User: The target is a bacterial thiamine pyrophosphate enzyme N-terminal TPP-binding domain-containing protein.

Target sequence: MVEKILDALNAHNINMATGVPDGWIVPIINGLSNDDRFDYIAAAREEECFGIAAGIAMSGKRVLVVMQNSGFLNSVGAYTTLCQKYQTPFVCLIAHRGGINDANGYDPNKYRSFEAITRGMNLFVHETTWETIATDIPKAMARSEGAGEPSFVTLTDRPAS

Starting minibinder: MLSRERRKEVVEAIVFQMQNVQRNAEDLKEQADDIDDPEEREKAKKKAEKTIKILSSIIDYLRKRYLGS

Predicted structure:
Amino acid sequence: MVEKILDALNAHNINMATGVPDGWIVPIINGLSNDDRFDYIAAAREEECFGIAAGIAMSGKRVLVVMQNSGFLNSVGAYTTLCQKYQTPFVCLIAHRGGINDANGYDPNKYRSFEAITRGMNLFVHETTWETIATDIPKAMARSEGAGEPSFVTLTDRPAS
Amino acid sequence: MLSRERRKEVVEAIVFQMQNVQRNAEDLKEQADDIDDPEEREKAKKKAEKTIKILSSIIDYLRKRYLGS
Repeated sequence: MVEKILDALNAHNINMATGVPDGWIVPIINGLSNDDRFDYIAAAREEECFGIAAGIAMSGKRVLVVMQNSGFLNSVGAYTTLCQKYQTPFVCLIAHRGGINDANGYDPNKYRSFEAITRGMNLFVHETTWETIATDIPKAMARSEGAGEPSFVTLTDRPAS
Repeated sequence: MLSRERRKEVVEAIVFQMQNVQRNAEDLKEQADDIDDPEEREKAKKKAEKTIKILSSIIDYLRKRYLGS
């Protein structure tokens, strides 16, 4: 499952990534960190990812950002300052925690706040699952480059146990 | 359609954030000397060195391309 995702990223020249771990995305982070085709830059805080991603995008390279929905909520100021003022295309993969499919992490206020805030910011958000993520991330990257702005892909299920 | 001055300000903020991450990677490289297992110590150092090198390359590009350095 993760290997298929990594192969798709490499096939589309998405060879750089940055993020902060979350239980739903840790398998992807581990795959990236252990595969020489990729450069994964771990951030101490989620807002740092947006400076890293903007810099990579402005250098003409593709980057995948990974974090939990609450991490984006903590990063809105950095995002608006760094990623909405110049052409910085990249894909941000969001573990969309707190909903009905997150039995151990049920937190409806976090889930709803992410939905409301991203809608209010007019962000381009596409839902994904572990089943379709290998197709959805390259599509989101193409959309991001065509629009000259980041695209968000929200992972709505946990990894298989 | 950003003016040159506004674009410069955005790039300076981006570089500042990337420099913070680079500084953290430099600290991790130094902390790796405290790892007892020699194999794990070298692995941690190489990972930090790669991060520092990548960030330096991008920062240098951004400064030359957008900041006139």

Model: All structures and effects discussed here are computed predictions and may differ from real binding.

User: Binder R7, in helix 1, rests against target Y86. Should R7→D go into affinity maturation?

Model: It is optional; predicted binding seems unaffected, so R7 stays. D7 hydrogen-bonds with Y86 through backbone, perhaps offsetting packing lost elsewhere.

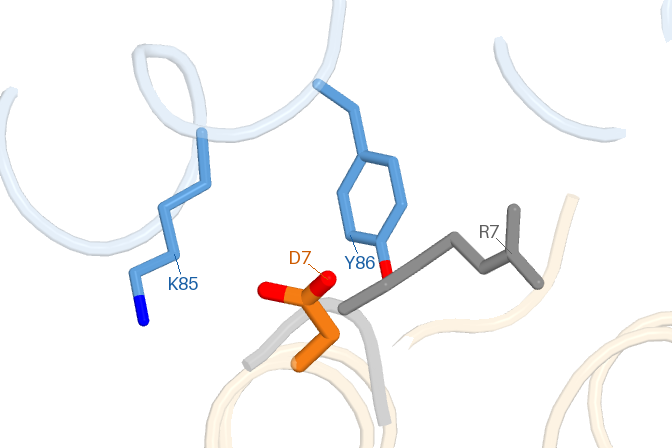
R7→D near target K85 and Y86, with the old side chain gray, the new orange and target residues blue. Each close-up shows one of several predicted models, with close polar atoms joined by dashes; the text goes by what most predictions agree on, which may be fewer bonds.

User: In helix 2, L55 grazes target I41, and L62 meets target G55 and M58. Does L55→A/L62→R leave binding intact?

Model: No, predicted binding is severely impaired, and the model cannot place the binder reliably. Shrinking one leucine and charging the other may disrupt hydrophobic packing, though either could dominate.

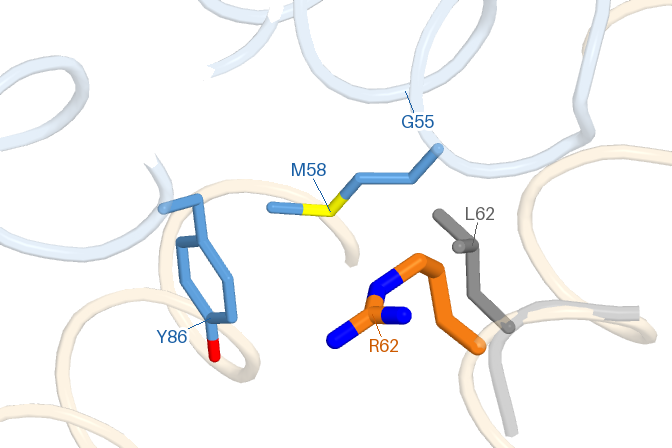
L62→R near target G55, M58 and Y86.

User: A13 brushes target L82, and Y66 lies against target M58. How does A13→N/Y66→E affect the bound state?

Model: It is essentially unaltered in the prediction, so neither is kept. N13 skims target T81 and L82, and E66 still reaches M58, suggesting that an aromatic ring is dispensable there.

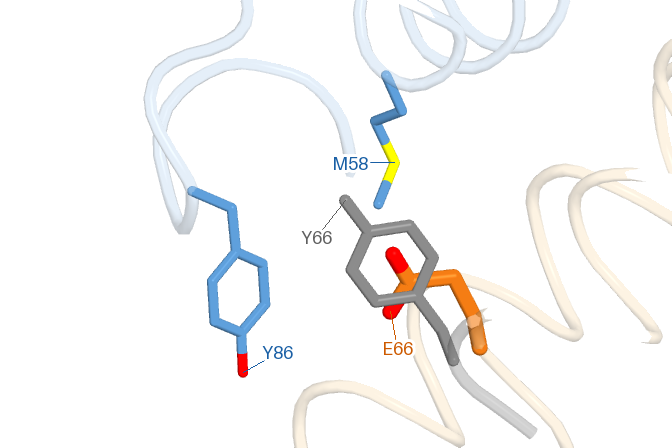
Y66→E near target M58 and Y86.

User: R7 touches target Y86, and K50 forms a salt bridge with target D39. Does R7→Y/K50→Y raise, lower or preserve binding?

Model: It lowers predicted binding. Y7 keeps the Y86 contact, while Y50 touches and hydrogen-bonds to D39. Losing the charge pair may be the cost, but this mutant does not isolate it.

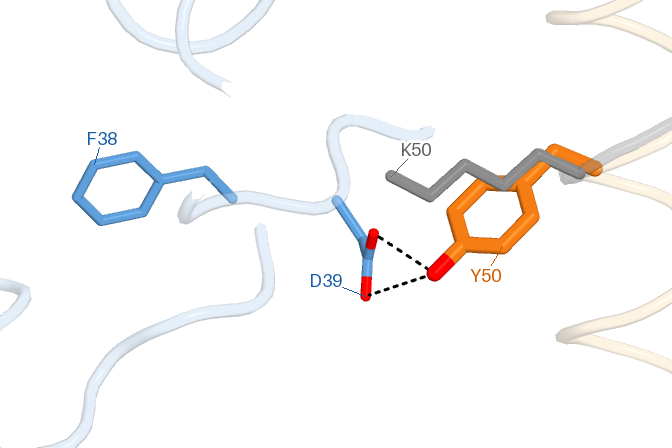
K50→Y near target F38 and D39.

User: L2, in the N-terminal loop, contacts target K85 and Y86, and I54 sits against target D39. Is L2→N/I54→Y worth carrying forward?

Model: No, it seems to undermine modelled binding. Y54 reaches target M16 and hydrogen-bonds to D39, but N2 lets go of the target, and binder V10 loses K85. The lost packing may outweigh the gains.

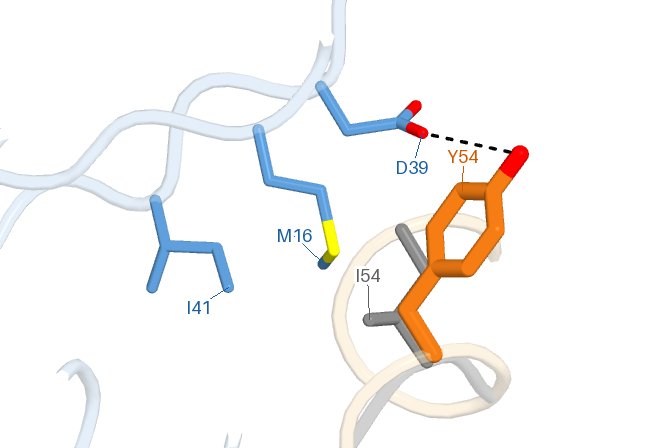
I54→Y near target M16, D39 and I41.

User: N24, in helix 1, only grazes target E48. Does binding survive N24→E?

Model: Yes, and it is predicted to improve, making this the best design so far. E24 lies against target A44 and hydrogen-bonds to its backbone. The longer side chain probably gains an anchor worth more than any repulsion from E48.

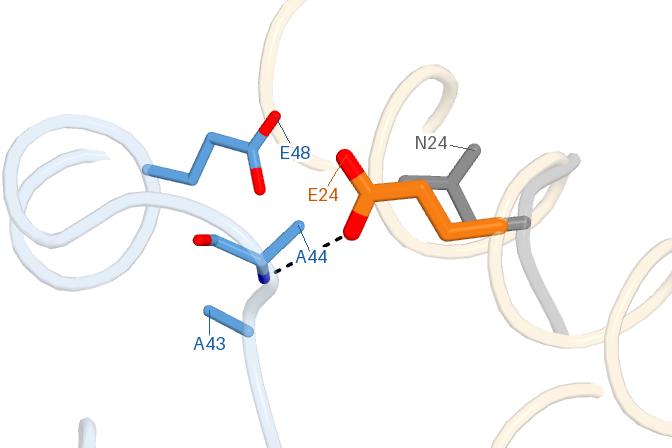
N24→E near target A43, A44 and E48.

User: With E24 now holding target A44, what does E24→G do to the bound state?

Model: The model has it destabilised, so E24 stays. Glycine makes no lasting target contact, which supports the anchor idea, and it may also loosen the helix.

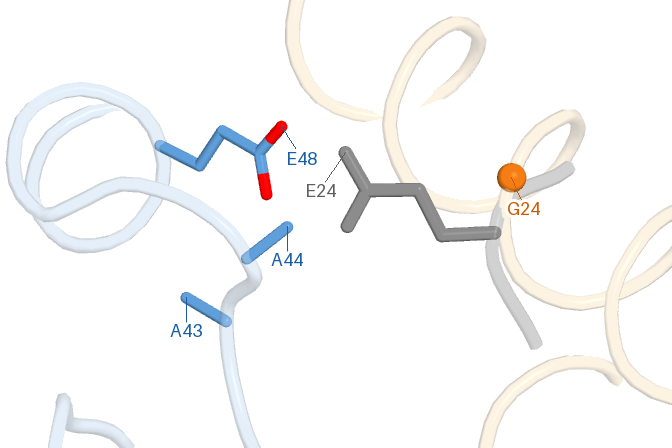
E24→G near target A43, A44 and E48.

User: Q17 leans on target E48, and Y66 on target M58. Which way does Q17→L/Y66→R move binding?

Model: Down, in the prediction. L17 keeps E48 and adds target G51, but R66 leaves M58, as does binder V11. Weaker coverage of that methionine is a plausible cause, though the replacements are not separated.

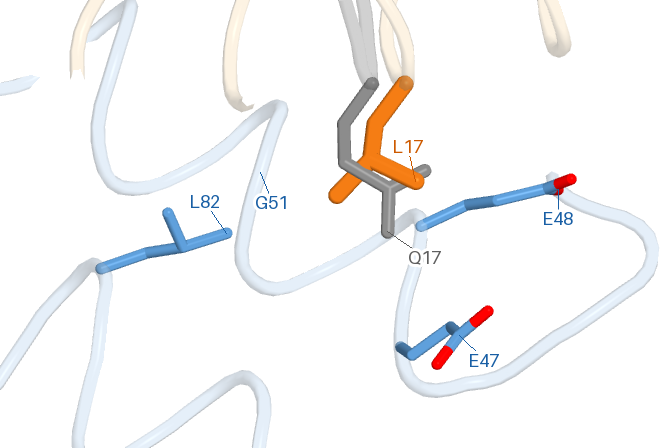
Q17→L near target E47, E48, G51 and L82.

User: V10 lightly touches target T81, L82 and K85, while E24 bonds to target A44. Should V10→Q/E24→A go into affinity maturation?

Model: No, it is expected to weaken binding. Q10 hydrogen-bonds to the L82 backbone and meets K85, but A24 loses the target. As with glycine, the missing anchor is the likely problem.

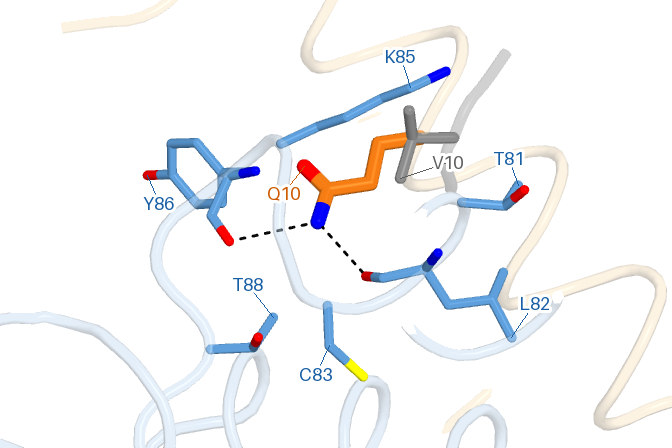
V10→Q near target T81, L82, K85 and Y86.

User: I54 rests on target D39. Does I54→N leave binding intact?

Model: No, it impairs predicted binding. Like tyrosine, N54 touches target M16 and hydrogen-bonds to D39. Such a bond must compete with water, and apparently cannot replace isoleucine's nonpolar fit.

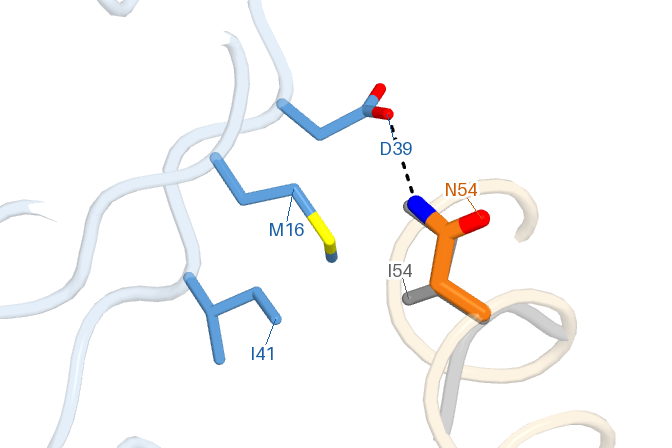
I54→N near target M16, D39 and I41.

User: R7 contacts target Y86, and I58 contacts target G55. How would you characterise the impact of R7→L/I58→L?

Model: The modelled bound state is stabilised, and this becomes the best design so far, with E24 retained. L7 lies against Y86, L58 shifts to target I56, and binder M18 gains G55. Both leucines plausibly suit these nonpolar partners, but neither earns sole credit.

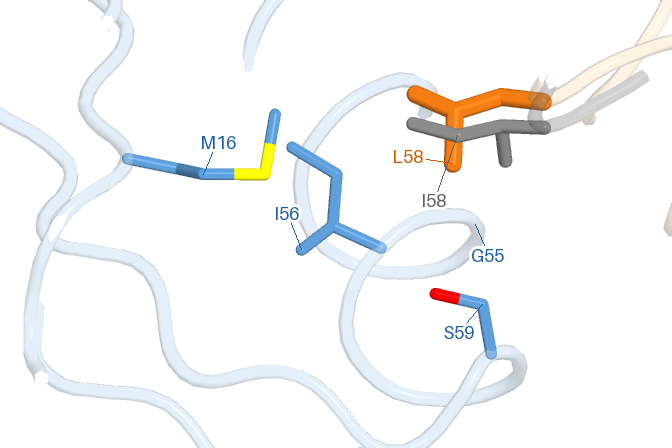
I58→L near target M16, G55, I56 and S59.

User: Q17 touches target E48 and G51, while the binder's own A44 has no steady target contact. Does Q17→Y/A44→I raise, lower or preserve binding?

Model: It preserves predicted binding, and neither is adopted. Y17 spreads across target E47, E48 and L82, while I44 stays clear of the target. Position 17 seems to have room for a ring.

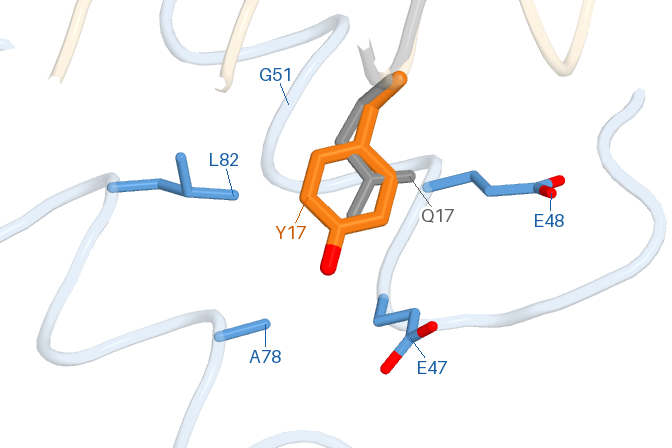
Q17→Y near target E47, E48, G51 and L82.

User: L7 sits against target Y86, and N20 brushes target E48. Is L7→R/N20→Q worth carrying forward?

Model: No, it seems to undermine computed binding. R7 still meets Y86, but Q20 loses its target contact. Leucine may suit the ring better than arginine does, although Q20 could also be responsible.

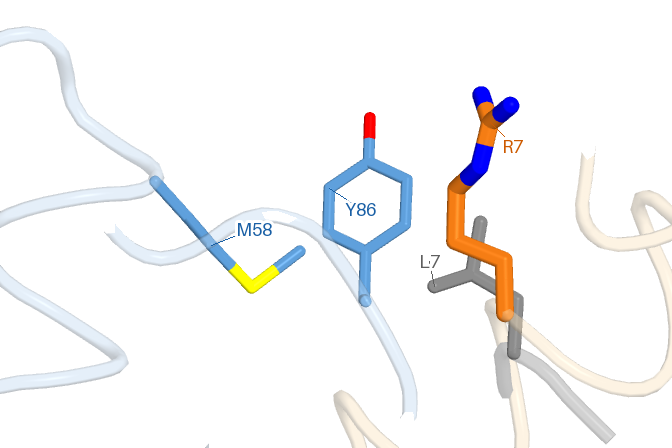
L7→R near target M58 and Y86.

User: L7 touches target Y86, and L58 touches target I56. Does binding survive L7→E/L58→I?

Model: It is predicted to suffer. E7 contacts and hydrogen-bonds to Y86, while I58 returns to target G55. This again favors the leucine pair without showing which member matters more.

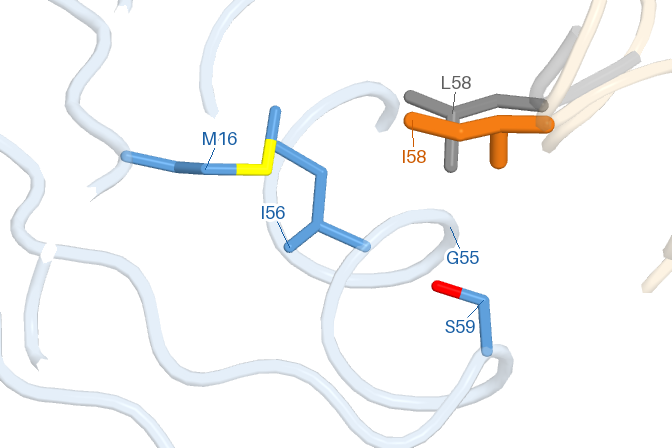
L58→I near target M16, G55, I56 and S59.

User: V21 nestles against target E48 and I52. What does V21→T do to the bound state?

Model: It is destabilised in the model. T21 keeps I52 and hydrogen-bonds to E48, but binder M18 loses target I52 and G55, and E24 loses its backbone bond. The hydroxyl may shift helix 1 away from better contacts.

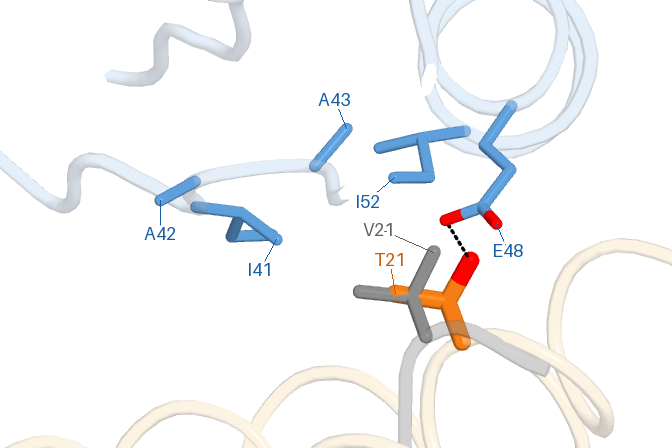
V21→T near target I41, E48 and I52.

User: V10 now rests on target K85. Which way does V10→Q alone move binding?

Model: Predicted binding holds about level, so V10 stays. Q10 hydrogen-bonds to the backbones of target L82 and Y86, while binder L2 loses K85, perhaps an even trade. This further implicates E24→A in the earlier paired mutant.

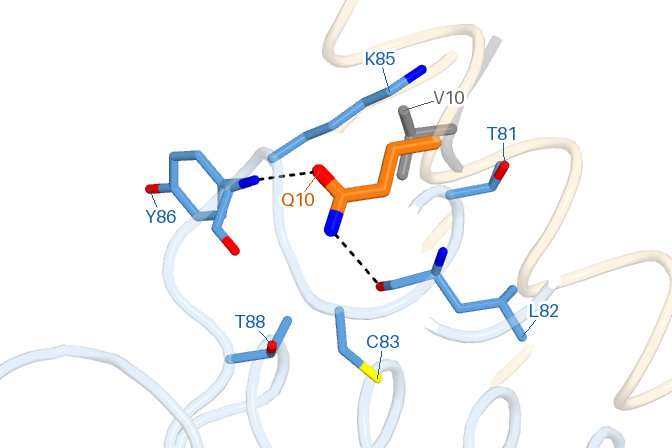
V10→Q near target T81, L82, K85 and Y86.

User: L55 lies against target I41. Should L55→F go into affinity maturation?

Model: No, predicted binding falls sharply. F55 touches target I41 and I52, while binder M18 loses I52 and G55, and E24 loses its bond to target A44. The ring probably crowds a space sized for leucine.

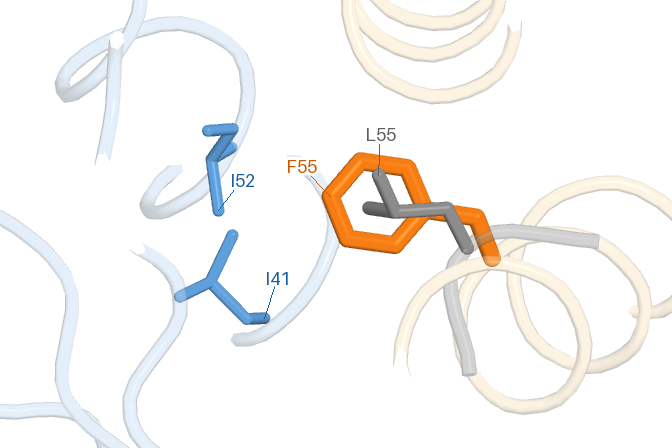
L55→F near target I41 and I52.

User: Q17 contacts target E48 and G51, and M18 contacts target I52 and G55. Does Q17→H/M18→I leave binding intact?

Model: Yes, essentially untouched in the prediction, so neither is kept. H17 hydrogen-bonds to E48 and reaches target E47 and L82, while I18 keeps only I52. Gains and losses may cancel.

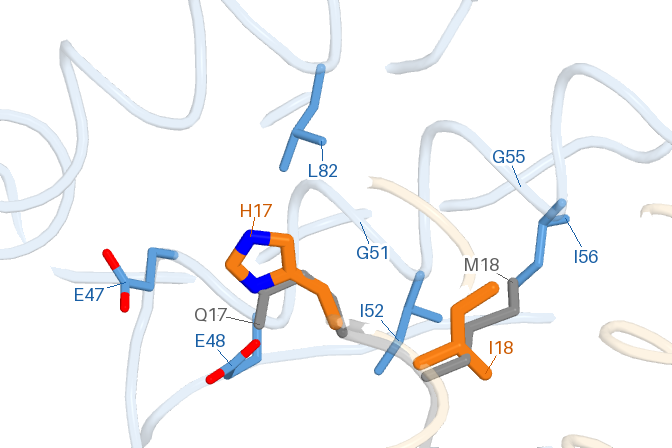
Q17→H/M18→I near target E47, E48, I52 and G55.

User: Which design is best overall, and what does this target want?

Model: The best carries R7→L/N24→E/I58→L and is predicted to bind far better than the start, with a confidently modelled interface.

Its sequence: MLSRERLKEVVEAIVFQMQNVQREAEDLKEQADDIDDPEEREKAKKKAEKTIKILSSLIDYLRKRYLGS

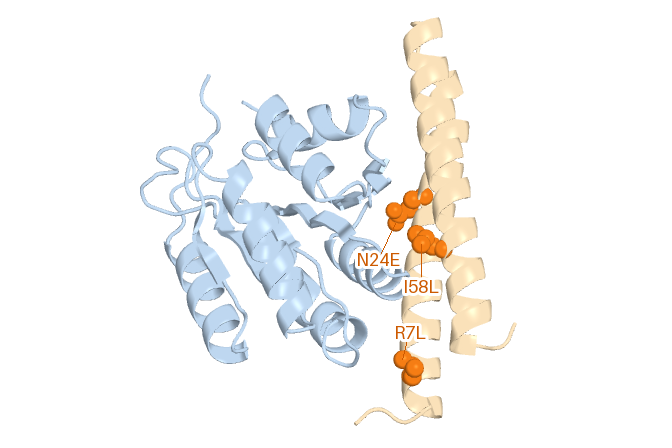
The final complex, with the target pale blue, the binder pale orange and side chains that differ from the start as orange spheres.

The predictions favor closely fitted nonpolar side chains along both helices. In helix 1, I14 covers target A54 and L82, and M18 and V21 cover target I52. In helix 2, I54 meets target D39 and L55 meets target I41. Leucines at 7 and 58, against target Y86 and I56, are favored as a pair.

Among polar contacts, they favor glutamate at 24, reaching the backbone of target A44. The K50 salt bridge to target D39 and the Y66 contact with target M58 look worth retaining, on less direct evidence. Positions 10 and 17 accept some larger polar residues without predicted gain.

The models argue against a bulky ring at 55, a tiny residue at 24, and trading nonpolar fit for a hydrogen bond at 21 or 54.